Mutating an antibody Fv against MqsR

An arginine, long and positively charged, stands out on a strand of the target, the mRNA interferase toxin MqsR from Escherichia coli. The binder is an antibody Fv. Every structure and binding outcome here is a computer prediction, based on how a model rates the interface, and nothing is measured.

Target sequence: MEKRTPHTRLSQVKKLVNAGQVRTTRSALLNADELGLDFDGMCNVIIGLSESDFYKSMTTYSDHTIWQDVYRPRLVTGQVYLKITVIHDVLIVSFKEK

Starting Fv: VH: EVQLVESGGGLVQPGGSLRLSCAASGFLFRISYMNWVRQAPGKGLEWVGQIENKANSYTTHYAESVKGRFTISRDDSKNSLYLQMNSLKTEDTAVYYCARSLKFSPPEIYWGQGTTVTVSS VL: DIVMTQTPLSLSVTPGQPASISCKSSQSLLDILGFTQLNWVLQKPGQSPQRLIYEVSNRYSGVPDRFSGSGSGTDFTLKISRVEAEDVGVYYCMQSLRGFTFGQGTKLEIK

Computed backbone of the complex, before any changes:
């Protein structure tokens, strides 16, 4: 399923990241490394998001009750496809070149 | 690039006091948990204590061997970690490292360069 | 309190041969998110500690793939498939679930 509004408000996402309640999949971490960003760099990108960077929200293939918010921020290195989910903390599911 | 630079080490007599600093750059200091770890000459690494981030009320934890004598503090505006050491003992002689960790996954641990504290008559 | 126990405490290895270091924790290192907070750290002679492995088996960037971590429950192992001269130093396992706790260290030497 897809929707045009964030499943988790960006202000809440930023609040969780600023509190250190954030983690990443290993694949997202490795992809960000190829873009010259470490985990702190990934967190900085999320903190710098604007609402205009939002692309869509979608459910996972395996569980239609789990929503993922997709942002497409433009960095110095190019546009990034950033997919996150929030259950208790922020999980960075994807962080890769668009 | 990540940098953790400890300073303030030196020679001090038993019962004296010393304040260590750790200057940090290259990572998000304000979300980090910050740690002090020491290594006595010819010995292994020993955790001294930890200070949590602002979101967790800057809560501090100490090893039993230093509790009541050492105080950890931080200044997020200066990206700086501090260790106030009082009532120093010869057993406190060590290289002192600061170390960064995150509360959750990945831990993203970084190590400082160390500063030497010598407690002797 | 979490106690970390390493064996052996000293290891002398011919270059090109494998090495294996065991680490046991006195209790589970599983965090609330389902990750086991077991790390490996190397301290080369005269240097500060350097990170090797996090969450049992994940190498930090720049760590050679001859280093591998494994384990389950409270039993963990660091393996070096082919020891090189640059691998000399003291290896520590370290829990990061509640503060840090280190094993006693394993000194790796070349013979």
């Amino acid at each position: 399923m897809e929707k045009r509004t964030p499943h988790t408000r960006l202000s809440q996402v930023k609040k969780l990241v600023n509190a250190g309640q954030v983690r990443t999949t290993r694949s997202a971490l490795l992809n960000a490394d190829e873009l010259g960003l470490d985990f702190d760099g990934m967190c900085n990108v999320i903190i710098g998001l604007s609402e205009s960077d939002f692309y869509k929200s979608m459910t996972t293939y395996s569980d239609h009750t789990i929503w993922q918010d997709v942002y497409r921020p433009r960095l110095v290195t190019g546009q990034v496809y950033l997919k996150i989910t929030v259950i208790h903390d922020v999980l960075i599911v994807s962080f890769k070149e668009k | 690039e990540v940098q953790l630079v400890e300073s303030g080490g030196g020679l001090v007599q038993p019962g004296g006091s010393l304040r260590l600093s750790c200057a940090a750059s290259g990572f998000l200091f304000r979300i980090s948990y910050m740690n002090w770890v020491r290594q006595a000459p010819g010995k292994g690494l020993e955790w001294v204590g930890q200070i949590e981030n602002k979101a967790n009320s800057y809560t501090t934890h100490y090893a039993e061997s230093v509790k009541g004598r050492f105080t950890i503090s931080r200044d997020d505006s200066k990206n700086s970690l501090y260790l106030q050491m009082n009532s120093l003992k010869t057993e406190d002689t060590a290289v002192y490292y600061c170390a960064r960790s995150l509360k959750f996954s990945p831990p993203e641990i970084y190590w400082g360069q160390g500063t030497t504290v010598t407690v002797s008559s | 309190d979490i106690v970390m126990t390493q064996t052996p405490l000293s290891l002398s290895v011919t270059p090109g041969q494998p090495a294996s270091i065991s680490c046991k924790s006195s209790q589970s290192l599983l965090d609330i998110l389902g990750f086991t907070q077991l790390n490996w750290v190397l301290q080369k002679p005269g240097q500060s500690p350097q990170r090797l492995i996090y969450e049992v088996s994940n190498r930090y960037s720049g760590v050679p793939d001859r280093f591998s971590g494994s384990g389950s429950g409270t039993d963990f192992t660091l393996k070096i498939s082919r020891v090189e001269a640059e691998d000399v130093g003291v290896y520590y396992c370290m829990q990061s679930l509640r503060g840090f706790t280190f094993g006693q260290g394993t000194k790796l030497e070349i013979k």

Binder residues carry H: for the heavy chain or L: for the light chain, and target residues, such as that arginine, R23, have no prefix. Numbering is sequential along each chain. Each step mutates the parent, the best design so far.

Step 1 makes H:Y33F in CDR-H1 and H:P107G in CDR-H3, removing a hydroxyl and a backbone constraint. The starting Fv has no reliable placement on MqsR, so neither old residue has contacts to read. Flag on this pair: possibly no change in predicted affinity, which stays poor. The mutant cannot be placed either, and the parent stays.

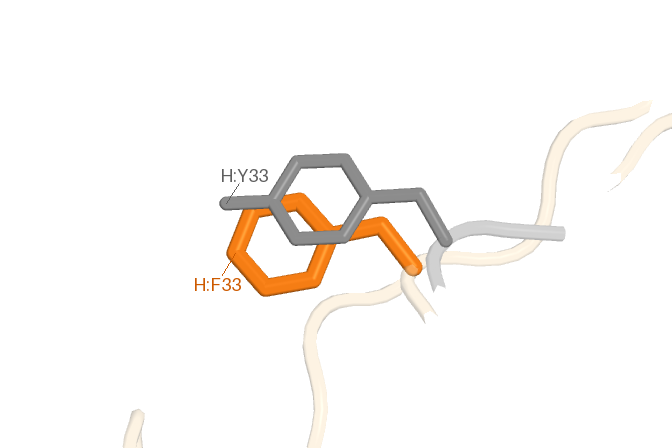
H:Y33F, with no target residue near enough to draw; close-ups show old side chains in gray, new ones in orange and target residues in blue. These views use one predicted model apiece and draw its polar contacts as dashes; the text counts only contacts that most of the models share.

Step 2 makes H:L28Y, putting an aromatic ring in place of a CDR-H1 leucine whose partners are unknown. Introducing it is predicted to leave binding as poor as before. No dependable pose emerges, and the mutation is dropped.

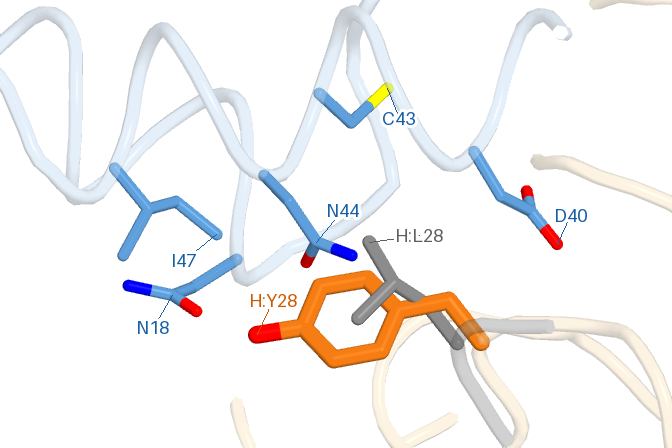
H:L28Y with target residues N18, D40, C43, N44 and I47.

Step 3 combines H:R30S in CDR-H1, L:F35N in CDR-L1 and L:L97Y in CDR-L3, again with no known contacts. It seems that these mutations, placed in the parent, are inconsequential for predicted binding. The placement remains uncertain, and none is kept.

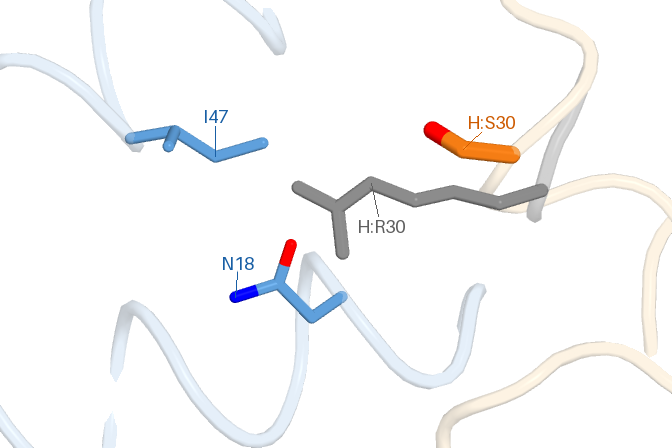
H:R30S with target residues N18 and I47.

Step 4 makes H:I31H in CDR-H1 with H:F104Q and H:E108V in CDR-H3, turning two nonpolar residues polar and removing a charge. The set seems to leave modelled affinity at the same low level. There is still no trustworthy interface to interpret, and the parent stands.

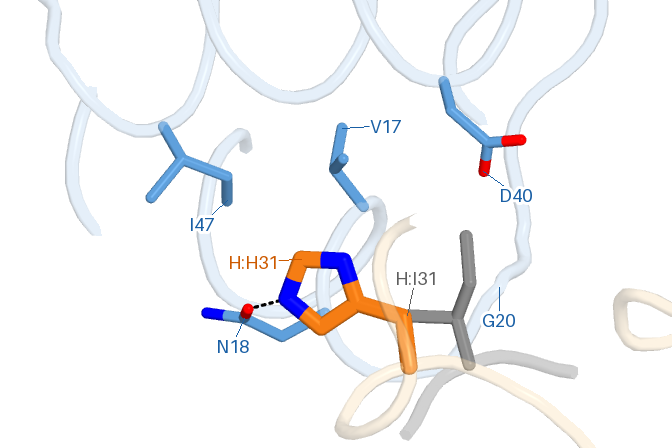
H:I31H with target residues V17, N18, G20, D40 and I47.

Step 5 pairs H:R30S with H:P106G in CDR-H3, replacing an arginine and a proline of the unplaced parent. Here is the call: predicted binding is up by a large margin, and this design becomes the parent. The Fv now has a credible pose, in which H:S30 only grazes N18 and H:G106 holds no lasting contact. Those contacts do not explain the gain. Glycine may let CDR-H3 take a shape that proline forbids, and serine may relieve crowding. H:R30S brings no rescue in step 3, but it has different companions there, so neither mutation earns sole credit.

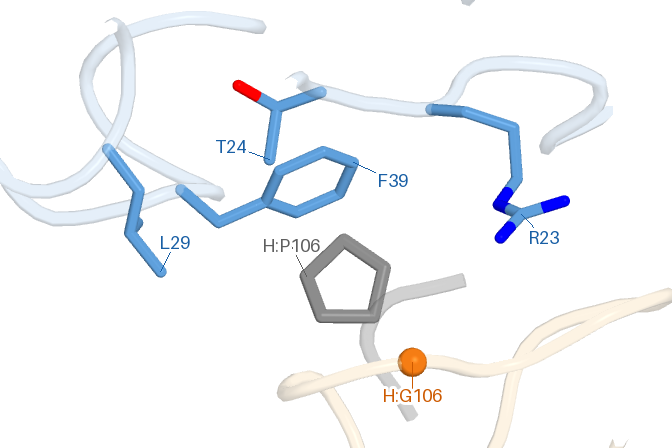
H:P106G with target residues R23, T24, L29 and F39.

Step 6 makes H:F104Y, L:Y60D in CDR-L2 and L:G99L in CDR-L3. H:F104 brushes R23 and D89, while neither light-chain residue engages the target. Flag on the trio: a predicted affinity gain, so all three carry forward. H:Y104 rests against R23 and D89, and H:I31 gains contact with C43. L:D60 and L:L99 remain unengaged. A ring with a polar tip plausibly suits an arginine and an aspartate, though the light-chain mutations could contribute indirectly.

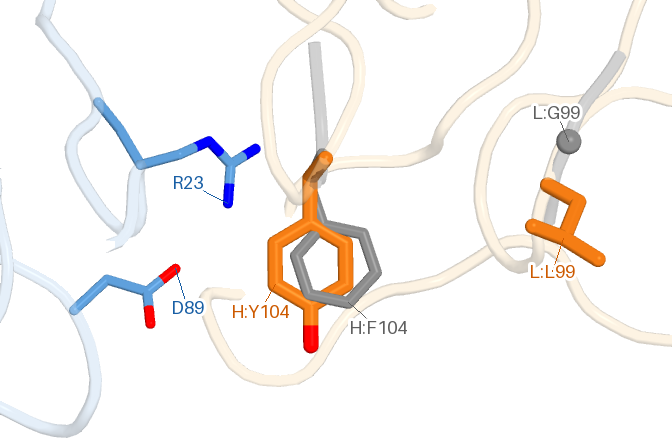
H:F104Y and L:G99L with target residues R23 and D89.

Step 7 makes L:I32S in CDR-L1, where the isoleucine lies against H88 on a target loop. Introducing it is expected to raise binding slightly, and the mutant becomes the parent. Serine keeps the H88 contact. A small polar group may suit this histidine a little better than a branched hydrocarbon does.

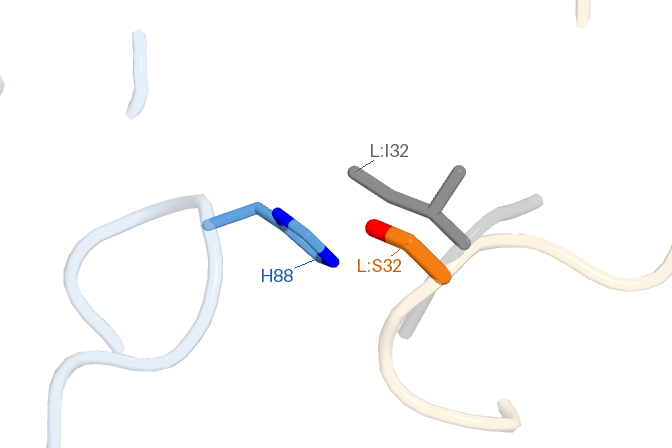
L:I32S with target residue H88.

Step 8 makes H:E108V alone. The glutamate leans on F39 and sits close to the like-charged D40. It seems that valine here makes little difference to predicted binding, and the parent stays. H:V108 keeps the F39 contact without the charge. Elsewhere D89 gains a salt bridge from H:K103 and a hydrogen bond from H:Y104, while L:S32 leaves H88. The gains and the loss may cancel, or the repulsion may cost little to begin with.

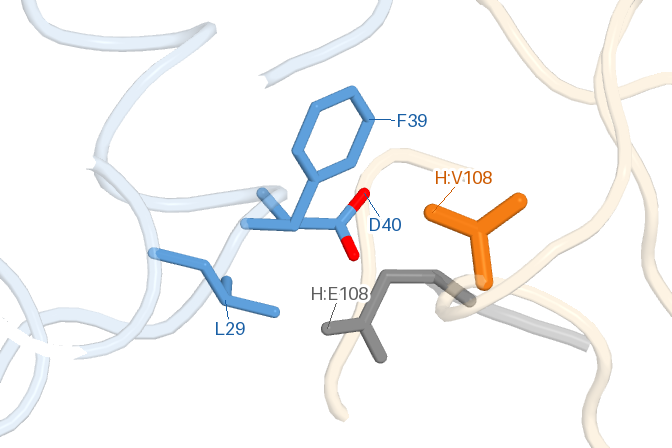
H:E108V with target residues L29, F39 and D40.

Step 9 makes H:Y104F and H:S105N in CDR-H3. In the current parent the tyrosine lies along R23, and the serine has no stable partner. The pair seems to leave computed affinity about intact and is not adopted. H:F104 still meets R23 and H:N105 stays free, while H:Y33 loses its hydrogen bond to the A19 backbone and L:S32 loses H88. The hydroxyl of H:Y104 looks dispensable in this setting, which cautions against crediting it for step 6.

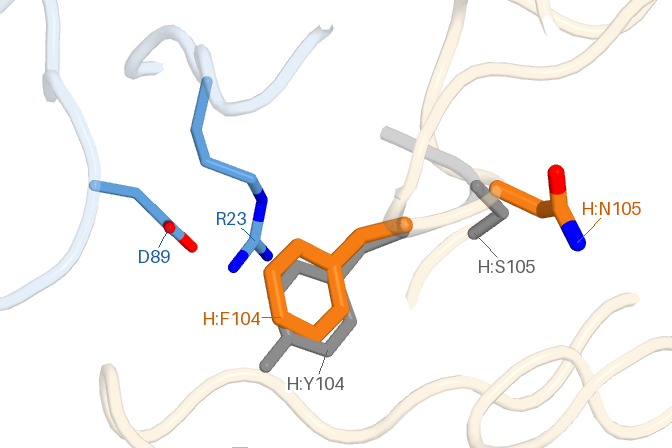
H:Y104F and H:S105N with target residues R23 and D89.

Step 10 retries H:Y33F and H:P107G, together with the reversion L:S32I. H:Y33 hydrogen-bonds to the A19 backbone, H:P107 nestles against L29 and F39, and L:S32 touches H88. Here is the call: predicted binding is sharply down, and the parent is retained. Lacking the hydroxyl, H:F33 only skims A19, and H:G107 hardly reaches F39. L:I32 still meets H88. H:N53 leaves A19, H:E108 leaves F39, and H:K103 loses its backbone hydrogen bond with G20. New contacts, from H:Y110 to D40 and from L:L33 to H88 and D89, do not compensate. Lost hydrogen bonding and nonpolar packing probably both matter. Step 1 likely hides any such cost because its parent has no pose to lose.

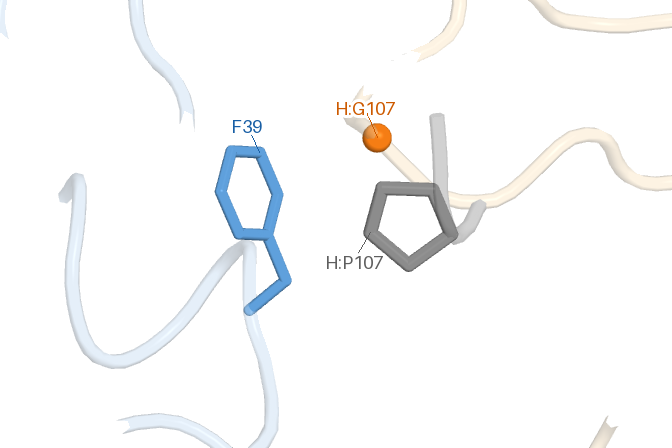
H:P107G with target residue F39, the old binder overlaid on the new pose.

Step 11 makes H:N56W in CDR-H2 and L:L33Y in CDR-L1. The asparagine hydrogen-bonds to the A19 backbone, and the leucine sits against R23 and I87. Flag on these two: a predicted affinity loss, so neither is kept. H:W56 retains a bond to that backbone and presses on A19 and Q21. L:Y33 keeps the leucine's partners, adds D89 and L91, and hydrogen-bonds to the backbone of I87 and D89. H:Y104 also bonds to D89. However, H:K103 comes off Q21, L:S32 comes off H88, and H:E108 loses F39 while nearing the like-charged D38. The larger rings may win local contacts at the expense of the overall fit.

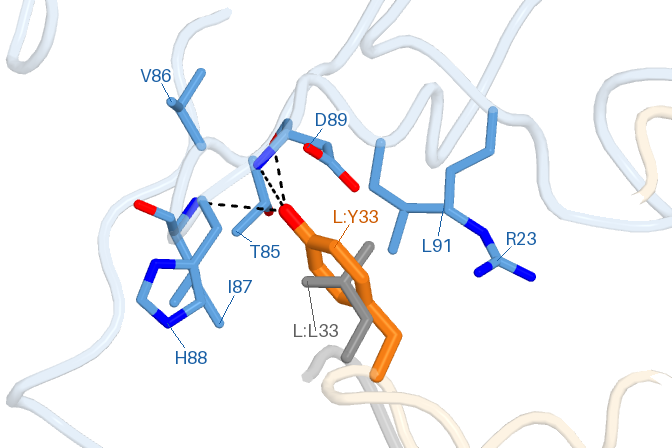
L:L33Y with target residues including R23, I87, H88, D89 and L91.

Step 12 isolates H:P107G, removing the ring that meets the helical residues L29 and F39. Introducing it is predicted to lower binding, and the proline stays. Glycine has only a glancing contact with F39. The hydrogen bonds from H:Y33 to A19 and H:K103 to G20 disappear, as does the H:E108 contact with F39. Proline probably both covers this nonpolar patch and braces CDR-H3. The drop is smaller than in step 10, suggesting that the other mutations there add to the harm.

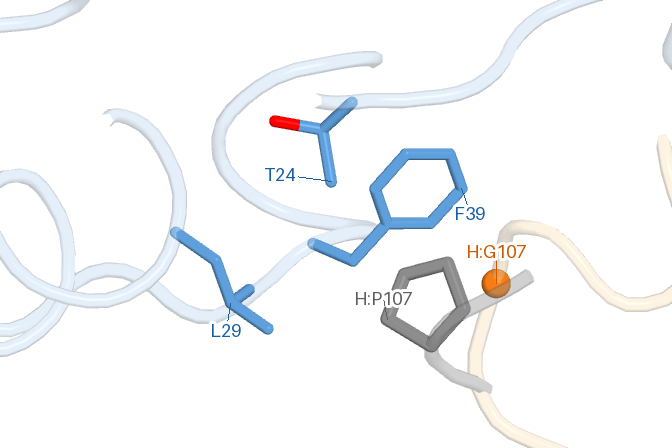
H:P107G with target residues T24, L29 and F39.

Step 13 makes H:A55V in CDR-H2 with H:Y104H and H:Y110R in CDR-H3. H:A55 contacts A19, H:Y104 contacts R23, and H:Y110 just reaches D40. It seems that the set, placed in the parent, is roughly neutral for predicted binding, and it is not carried forward. H:V55 adds N18, H:H104 keeps R23 and hydrogen-bonds to D89, and H:R110 finds no steady partner. Meanwhile H:Y33 loses its bond to A19, L:S32 loses H88 and L:F35 loses R23. These exchanges may roughly balance.

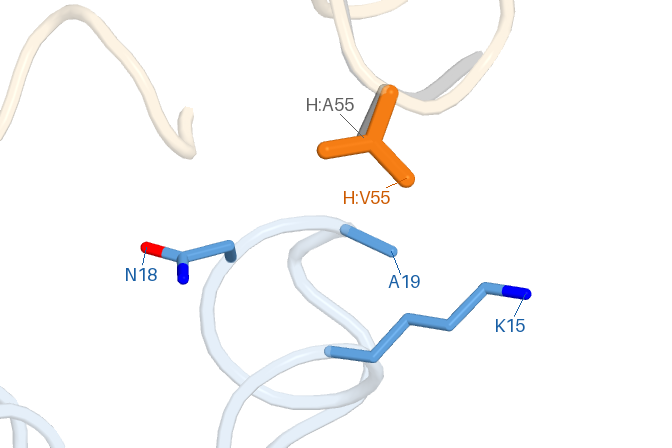
H:A55V with target residues K15, N18 and A19.

Step 14 makes H:L28Q, H:E108L and L:F35Q. H:L28 lies against D40 and N44 and bonds to D40 through its own backbone. H:E108 meets F39 near D40, and L:F35 rests on R23 and L91. The combination seems to diminish modelled affinity greatly and is discarded. The Fv can no longer be placed reliably, so there are no new contacts to read. Since a nonpolar replacement for H:E108 is tolerated in step 8, suspicion falls on the glutamines, though neither is tested alone.

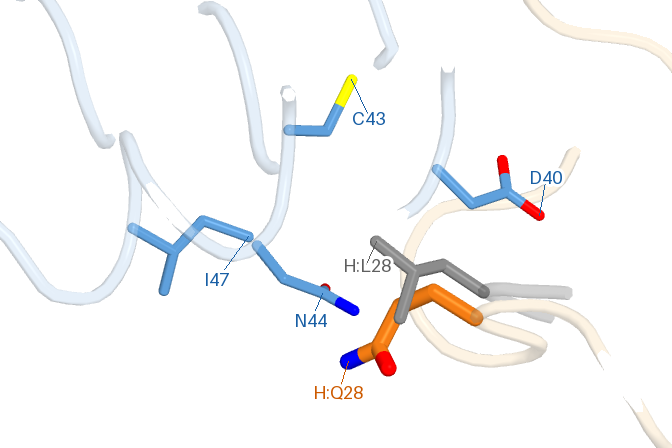
H:L28Q with target residues D40, C43, N44 and I47.

The best design overall comes from step 7 and carries H:R30S, H:F104Y, H:P106G, L:I32S, L:Y60D and L:G99L. Its predicted binding is far better than that of the starting Fv, with moderate confidence in the interface.

Final Fv: VH: EVQLVESGGGLVQPGGSLRLSCAASGFLFSISYMNWVRQAPGKGLEWVGQIENKANSYTTHYAESVKGRFTISRDDSKNSLYLQMNSLKTEDTAVYYCARSLKYSGPEIYWGQGTTVTVSS VL: DIVMTQTPLSLSVTPGQPASISCKSSQSLLDSLGFTQLNWVLQKPGQSPQRLIYEVSNRDSGVPDRFSGSGSGTDFTLKISRVEAEDVGVYYCMQSLRLFTFGQGTKLEIK

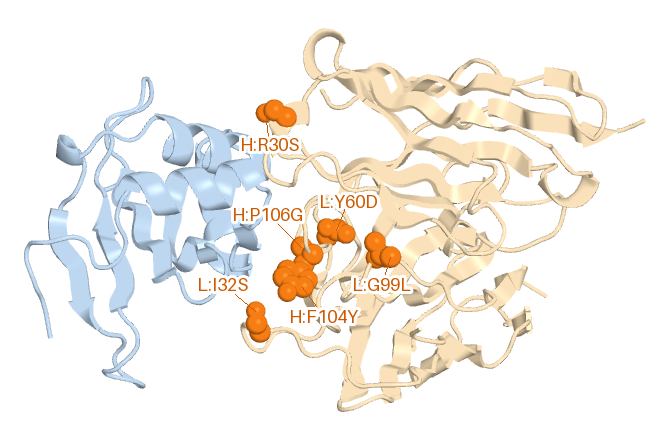
The whole final complex, with MqsR in pale blue, the Fv in pale orange and side chains that differ from the start as orange spheres.

The predictions favor a binder that surrounds R23, with acidic L:D31 and L:E55 forming salt bridges and L:L33, L:F35 and H:Y104 lying against it. Phenylalanine and histidine also appear tolerable in place of H:Y104. The backbone from N18 to G20 calls for hydrogen-bond partners, supplied by the polar H:Y33, H:N53 and H:N56 and by the H:K103 backbone. F39 takes nonpolar cover from H:L102 and from H:P107, which also meets L29 and is supported by a mutation tested alone. D40 pairs with the positive H:R100, and aliphatic H:L28 and H:I31 cover nearby N44 and C43.

The predictions also favor small residues at H:S30 and H:G106, taken together, and mildly at L:S32. They disfavor glycine in place of H:P107, especially alongside H:Y33F and L:S32I, as well as the bulky pair H:N56W and L:L33Y and the set that turns H:L28 and L:F35 into glutamine. Extra contacts around D89 bring no predicted benefit when contacts elsewhere are lost in exchange.